Replacements in a minibinder against an Arsenicicoccus DUF402 protein

The target is a DUF402 domain-containing protein from Arsenicicoccus.

Target sequence: MRGGETVAIRFSKWDASPHWAYDGCYLGADEFGHWVRVPVGARIARPGQAFDNEHESVVCLPVETGHVITTNAAPHKIRHYVDVTTAPMWRRVEGVATVAMVDLDLDVVERRTGRTYIDDEDEFADHQVLFGYPPELVTAAEARAHRMLRLVESGAEPFATVAEEWLRRAVAGA

Starting binder sequence: MLKEELERLQKIASAAFEEMKKEGLTLSELNDILVEEADKSVPESGDEQKTRADFARIHEFVELAVAKDEAKQ

In silico complex, binder last:
Amino acid sequence: MRGGETVAIRFSKWDASPHWAYDGCYLGADEFGHWVRVPVGARIARPGQAFDNEHESVVCLPVETGHVITTNAAPHKIRHYVDVTTAPMWRRVEGVATVAMVDLDLDVVERRTGRTYIDDEDEFADHQVLFGYPPELVTAAEARAHRMLRLVESGAEPFATVAEEWLRRAVAGA
Amino acid sequence: MLKEELERLQKIASAAFEEMKKEGLTLSELNDILVEEADKSVPESGDEQKTRADFARIHEFVELAVAKDEAKQ
Repeated sequence: MRGGETVAIRFSKWDASPHWAYDGCYLGADEFGHWVRVPVGARIARPGQAFDNEHESVVCLPVETGHVITTNAAPHKIRHYVDVTTAPMWRRVEGVATVAMVDLDLDVVERRTGRTYIDDEDEFADHQVLFGYPPELVTAAEARAHRMLRLVESGAEPFATVAEEWLRRAVAGA
Repeated sequence: MLKEELERLQKIASAAFEEMKKEGLTLSELNDILVEEADKSVPESGDEQKTRADFARIHEFVELAVAKDEAKQ
């Protein structure tokens, strides 16, 4: 992938139904994964709901681990948003870099105030029944959420500085 | 998802995991192979989204198998 090329980001649910879809601009990679800018005005959509991104964001897409990190520019109330997912899988669709993952419901949220928590535990419980999550998947998703919570709370990278450095670089280079 | 369909994907994942170990593949290399197999399967199935989700589920089941195998060591 080259800096500046379009990246199509595509979430789905465990039953294959579409979830969030949006496009960004490729920034580069580091030890945490691939970084994509999602600018102000980017259309973020799923069946029945759409909005335009109101703040600059960067998205980290790890190579082999099951999560996706979104870091938002101030003054957005959410500083870091971590989706627990299957590992992102990359392909080209008519020349466009496309990354897909399955959303596993649990999220780790760090607010601008520093308040940090796991979100959507009720939805995760409902989807265990609705989608038939096997027990090993449930255990893995919970472990991923708690590991990410610990990393955010402890100020580990990329949450401490790296994500916001990518964000500053993206905005400055625009 | 039907129980039978899930069991089918788990069997495919078990076979993929054993092949990965036999060939010495990384998860990243297996990911690339699964994307290629999905590409081949899309025209036959007629449902691209479902086909790709099935391969993502297979990949996830392989990751779970790797984690379980590593925990025994």

All structures and binding outcomes below come from prediction, and none has been measured.

The first candidate carries p.Phe61Ile in helix 3, where the binder's Phe61 rests against target Trp14 and Pro134. With this replacement, the binder is predicted to grip the target far less well. No reliable pose emerges, suggesting that branched isoleucine cannot stand in for a flat aromatic ring between these residues.

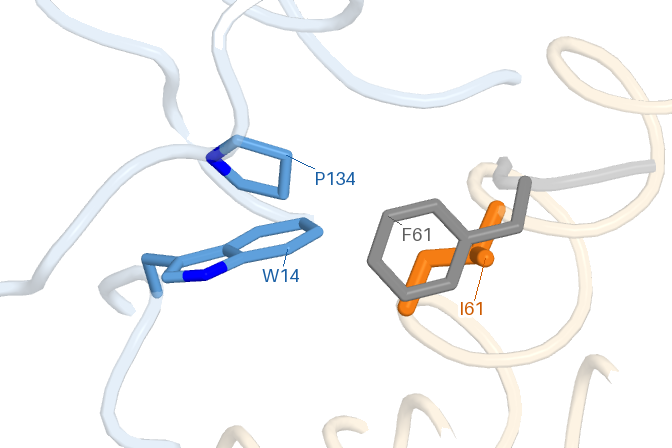
Close-up of p.Phe61Ile with target Trp14 and Pro134, showing the old side chain in gray, the new one in orange and target residues in blue. Each close-up shows one of several predicted models, with close polar atoms joined by dashes; the text goes by what most predictions agree on, which may be fewer bonds.

The next candidate combines p.Ser28Asn+p.Leu34Arg+p.Glu48Lys. Binder Ser28 makes a backbone hydrogen bond with target Glu64, Leu34 grazes target Met89, and Glu48 forms a salt bridge with target Arg91. Introducing these replacements sharply lowers predicted affinity. The complex cannot be modelled with confidence. Charge reversal beside Arg91 is a plausible cause, although it is not isolated.

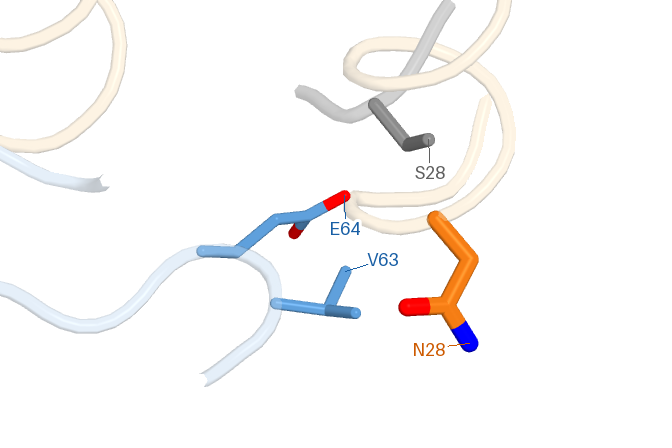
Close-up of p.Ser28Asn with target Val63 and Glu64.

The replacement p.Ala56Gly removes a helix 3 methyl group that lightly touches target Met89 and Val102. Once it is introduced, the binder becomes a much tighter one in the prediction, and this candidate becomes the current lead. Gly56 skims target Thr86 and Val102. Binder Leu2 gains target Asp15 and Phe131, and Ala38 gains target Arg91, while Met1 leaves target Trp14 and Leu6 leaves target Pro134. Glycine usually destabilizes helices, but here the freed space may let the binder settle better.

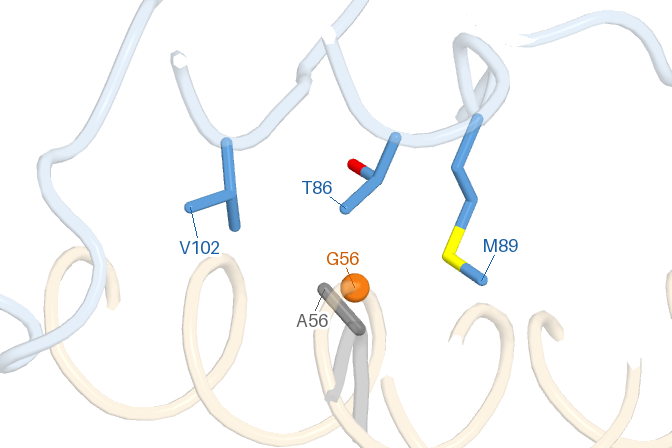
Close-up of p.Ala56Gly with target Thr86, Met89 and Val102.

In helix 1, p.Gln10Arg alters a binder residue at the fringe of target Pro134 and Glu136. After this replacement, the binder shows a large predicted loss in affinity relative to the current lead. The arginine meets Pro134 and forms a salt bridge with Glu136, but binder Phe55 loses target Met89. The added charge pair may come at the expense of packing elsewhere.

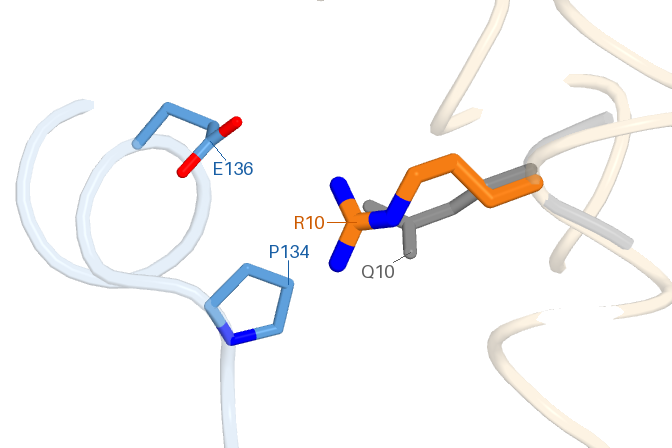
Close-up of p.Gln10Arg with target Pro134 and Glu136.

In p.Ser28Asp+p.Ala53Met+p.Glu63Asp, the outgoing Ser28 hydrogen-bonds to target Glu64, Ala53 lies against target Ala16, and Glu63 brushes target Glu64 and Ala87. This form of the binder is expected to grip far less tightly. No dependable pose is found. Methionine may crowd the space beside Ala16, but the replacements cannot be separated here.

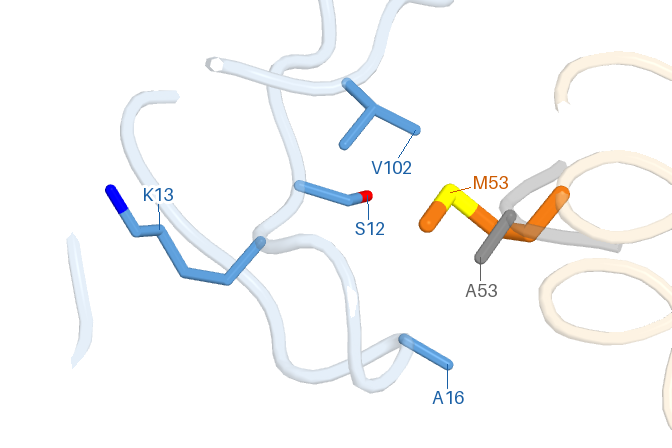
Close-up of p.Ala53Met with target Ser12, Lys13, Ala16 and Val102.

Another candidate carries p.Leu6Val+p.Leu27Lys+p.Leu64Phe. These binder leucines respectively contact target Trp14, graze target Glu64, and lie against target Glu136 and Leu137. Relative to the current lead, the combination seems to strongly disfavor modelled complex formation. Its placement is uncertain, and changing the leucines together could disturb either the interface or the binder's own fold.

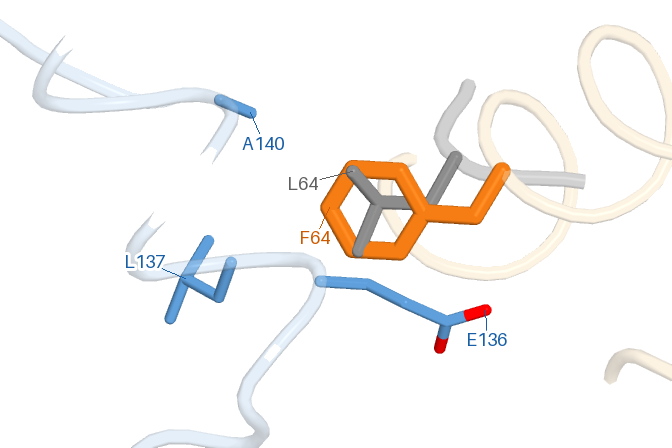
Close-up of p.Leu64Phe with target Glu136, Leu137 and Ala140.

The set p.Arg52Lys+p.Phe55Leu+p.Glu60Asp falls within helix 3. Binder Arg52 contacts target Ala100 and the like-charged Arg10, and Phe55 contacts target Met89. Glu60 lies against target Trp14, Thr86 and Leu137 and pairs with Arg144. With these replacements, predicted grip is far worse. No trustworthy pose results. Each side chain is smaller, so lost reach may matter despite the conserved chemistry.

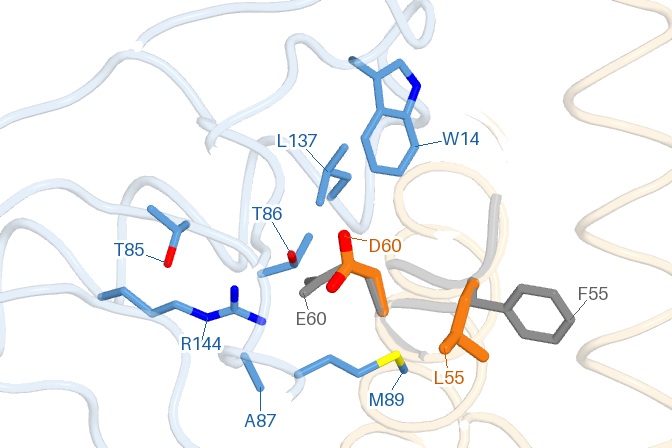
Close-up of p.Glu60Asp and p.Phe55Leu, with the variant laid onto the earlier design's pose, near target Trp14, Thr86, Met89, Leu137 and Arg144.

The replacement p.His59Phe changes a helix 3 residue that just reaches target Ala87. Introducing it greatly lowers the binder's computed affinity. The prediction settles on no firm pose. So light an original contact does not explain the loss, though a larger, nonpolar ring may fit poorly here.

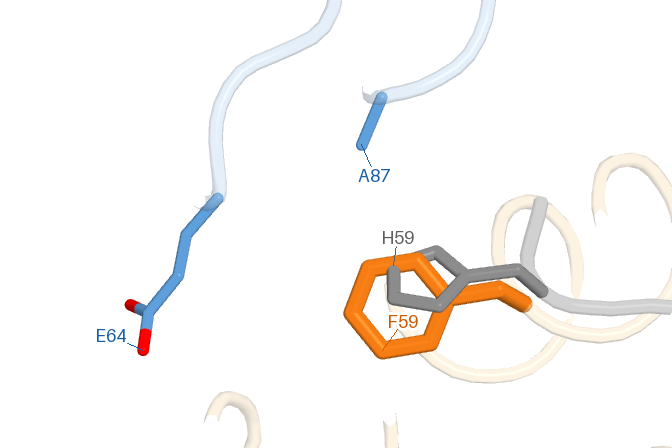
Close-up of p.His59Phe with target Glu64 and Ala87.

In helix 2, p.Ser41Val affects a residue with no persistent target contact. Once it is introduced, the binder is predicted to become much weaker. Val41 also stays clear of the target, while binder Ala38 loses target Arg91. The effect is probably indirect, perhaps reflecting valine's poor fit in helices.

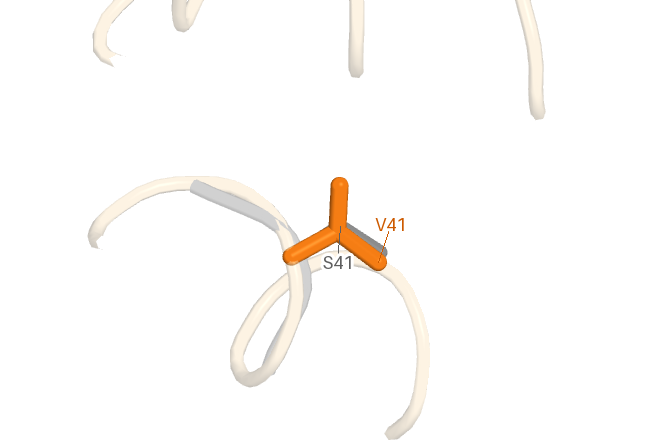
Close-up of p.Ser41Val, with no target residue near enough to be drawn.

Next door, p.Val42Ile enlarges a binder side chain that grazes target Arg91. After this replacement, computed affinity falls far below that of the current lead. Ile42 holds no lasting target contact, and binder Ala38 again loses Arg91. Helix 2 may shift in this background, although these small changes hardly account for the size of the loss.

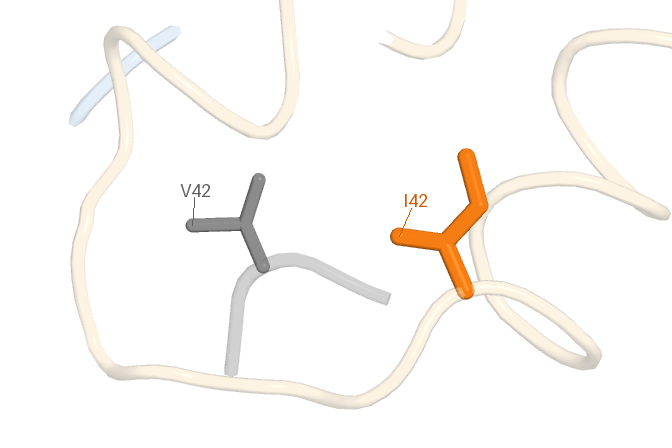
Close-up of p.Val42Ile, with the old binder laid onto the new pose and no target residue near enough to be drawn.

The replacement p.Arg52Met removes the binder arginine that lies against target Arg10 and Ala100. This form is predicted to grip the target more tightly and becomes the current lead, retaining Gly56. Met52 contacts target Arg91 and Ala100, and binder Lys50 gains target Ala16, though Ala38 loses Arg91. A neutral, flexible chain probably preserves packing while relieving repulsion from the target's arginines, which the earlier lysine would not do.

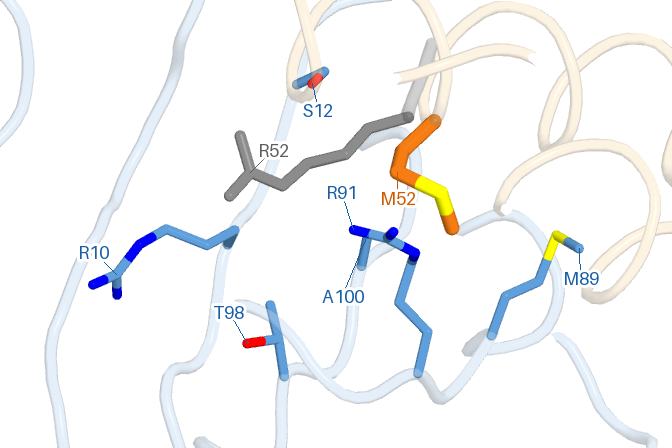
Close-up of p.Arg52Met with target Arg10, Met89, Arg91 and Ala100.

In p.Leu34Ala+p.Phe55Trp+p.Glu60Asp, binder Leu34 starts at the edge of target Met89 and Phe55 against it, while Glu60 touches target Trp14, Thr86, Leu137 and Arg144. Relative to the current lead, the set is predicted to disfavor complex formation heavily. Ala34 loses contact, and Trp55 reaches both Met89 and target Arg91. Asp60 keeps Thr86 and the Arg144 salt bridge but loses Trp14 and Leu137. Binder Gln49 moves from target Ala16 and Pro18 to Arg10 and Phe11. The shorter acid may contribute, as it appears in both poor combinations, but it is never tested alone.

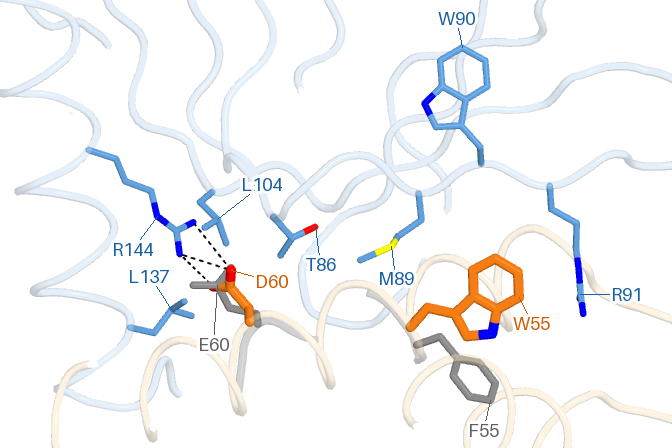
Close-up of p.Glu60Asp and p.Phe55Trp with target Thr86, Met89, Arg91, Leu137 and Arg144.

The replacement p.Ala53Glu puts an acid where the binder's alanine meets target Ala16. With it, the modelled grip is much worse. Glu53 hydrogen-bonds to target Ser12 and contacts Val102, while binder Gln49 loses its own bond to Ser12 and Leu2 leaves target Asp15 and Phe131. Taken with the earlier methionine combination, this suggests that long side chains displace their neighbors here.

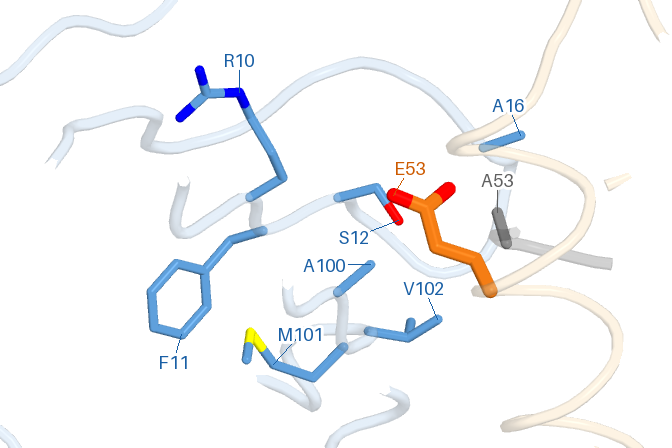
Close-up of p.Ala53Glu with target Arg10, Ser12, Ala16 and Val102.

Tested alone, p.Leu64Phe changes the binder leucine lying against target Glu136 and Leu137. Introducing it lowers predicted affinity by a wide margin. Phe64 keeps both partners, but binder Gln49 loses its hydrogen bond to the backbone of target Ala16. The ring may tilt helix 3, which could also have hurt the earlier combination containing it.

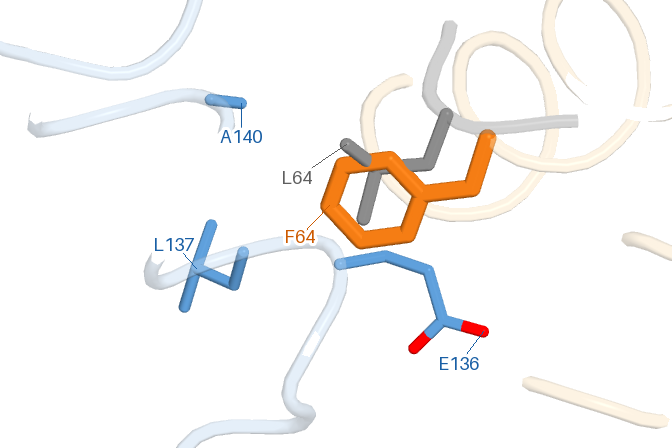
Close-up of p.Leu64Phe with target Glu136, Leu137 and Ala140.

The replacement p.Met52Tyr exchanges the binder methionine that contacts target Arg91 and Ala100. Once it is introduced, the binder is expected to be weaker. Tyr52 contacts target Met89 and Arg91 but not Ala100. Binder Asn31, Leu34 and His59 gain contacts around target Pro88 and Met89, while Leu2 loses target Asp15 and Glu60 loses target Trp14. The rigid ring seems to shift the binder toward Met89, so neutrality alone is apparently not enough.

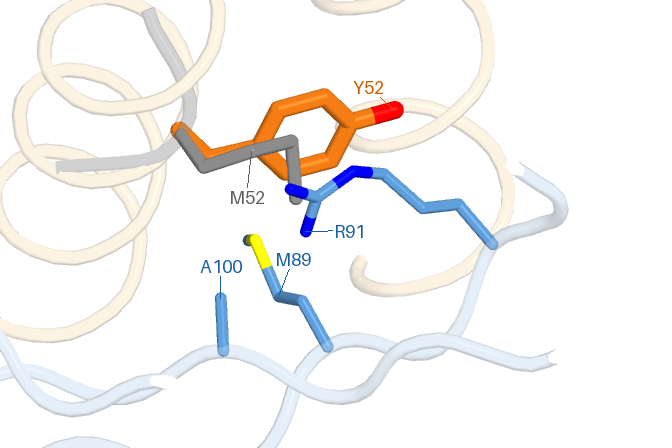
Close-up of p.Met52Tyr with target Met89, Arg91 and Ala100.

In helix 3, p.Arg57Ala shortens a residue that lies against target Trp14 and hydrogen-bonds to its backbone. After this replacement, predicted affinity is about level with the current lead, which stays in place. Ala57 still touches Trp14. Binder Met1 gains Trp14 and Leu6 moves from it to target Pro134, while Leu2 loses its contacts. The hydrogen bond appears dispensable, or is offset by this rearrangement.

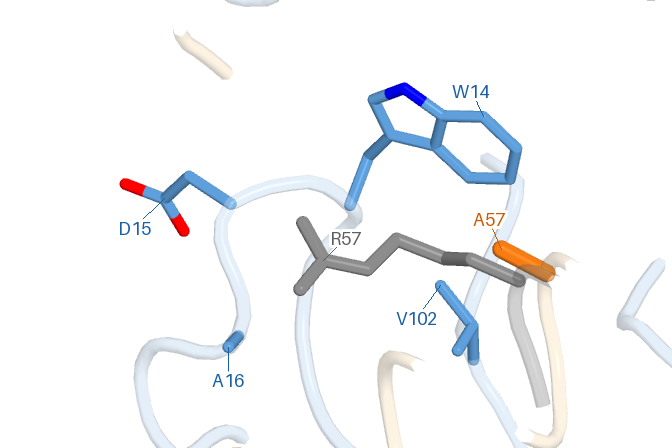
Close-up of p.Arg57Ala with target Trp14, Asp15, Ala16 and Val102.

On its own, p.Ser28Asp alters a helix 2 residue that now only skims target Glu64. This form is computed to grip about as tightly as the current lead and is not carried forward. Asp28 lies against Glu64 despite their like charges, perhaps because water screens them. The earlier loss with Asp28 therefore more likely involves its companion replacements.

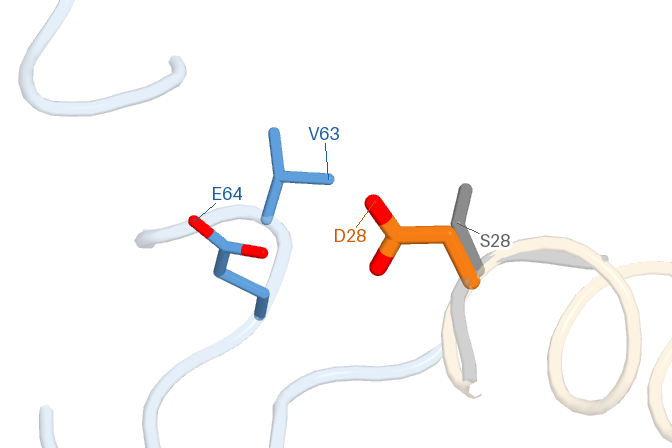
Close-up of p.Ser28Asp with target Val63 and Glu64.

In p.Glu7Lys+p.Asn31Gln+p.Val42Ile, binder Glu7 has no stable target contact, Asn31 brushes target Met89, and Val42 brushes target Arg91. Relative to the current lead, the combination seems to favor complex formation in the prediction, and it takes the lead. Lys7 stays off the interface, while Gln31 hydrogen-bonds to the backbone of target Pro88 and lies against Met89. Ile42 and binder Val35 now contact Arg91, and Glu48 loses target Val93. Glutamine's extra reach may help, but no replacement is isolated. Ile42 fared badly alone in an earlier lead, so its effect may depend on context.

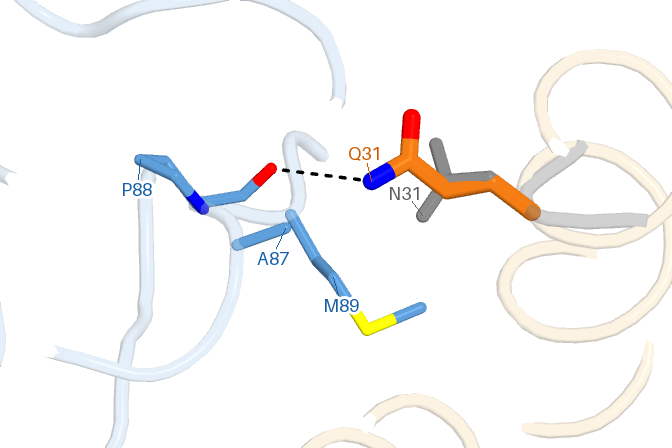
Close-up of p.Asn31Gln with target Ala87, Pro88 and Met89.

The best design overall carries p.Glu7Lys+p.Asn31Gln+p.Val42Ile+p.Arg52Met+p.Ala56Gly. It is predicted to bind far better than the starting binder, with a confidently modelled interface.

Final binder sequence: MLKEELKRLQKIASAAFEEMKKEGLTLSELQDILVEEADKSIPESGDEQKTMADFGRIHEFVELAVAKDEAKQ

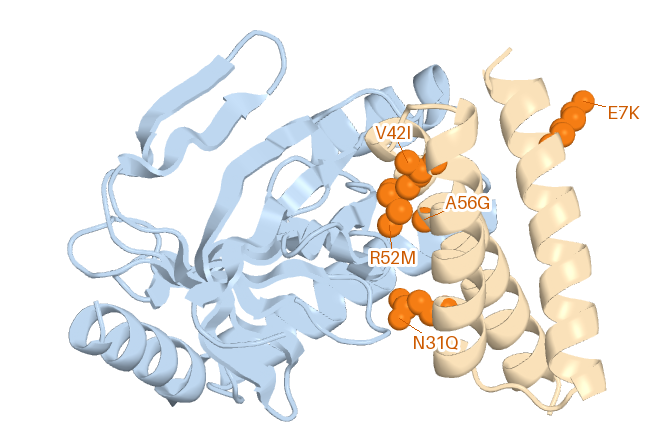
The whole final complex, with the target in pale blue, the binder in pale orange and side chains that differ from the start as orange spheres.

For this target, the predictions favor a closely seated helix 3, with glycine at binder position 56, a small residue at 53 and flexible, neutral methionine at 52. They favor an aromatic ring at 61 against target Trp14 and Pro134, and leucine at 64 against target Glu136 and Leu137. Less directly, they support a full-length glutamate at 60 reaching target Trp14, Leu137 and Arg144, and glutamine at 49 bonding to target Ser12 and Ala16. In the best model, binder Asp39 and Glu48 pair with target Arg91 and Glu63 with target Arg144, while Gln31, Val35 and Ile42 cover the stretch from target Pro88 to Arg91. Binder positions 28 and 57 appear more tolerant. The predictions disfavor positive charge or an aromatic ring at binder position 52, long side chains at 53, phenylalanine at 59 or 64, valine at 41, and arginine at 10, even though that arginine adds a salt bridge.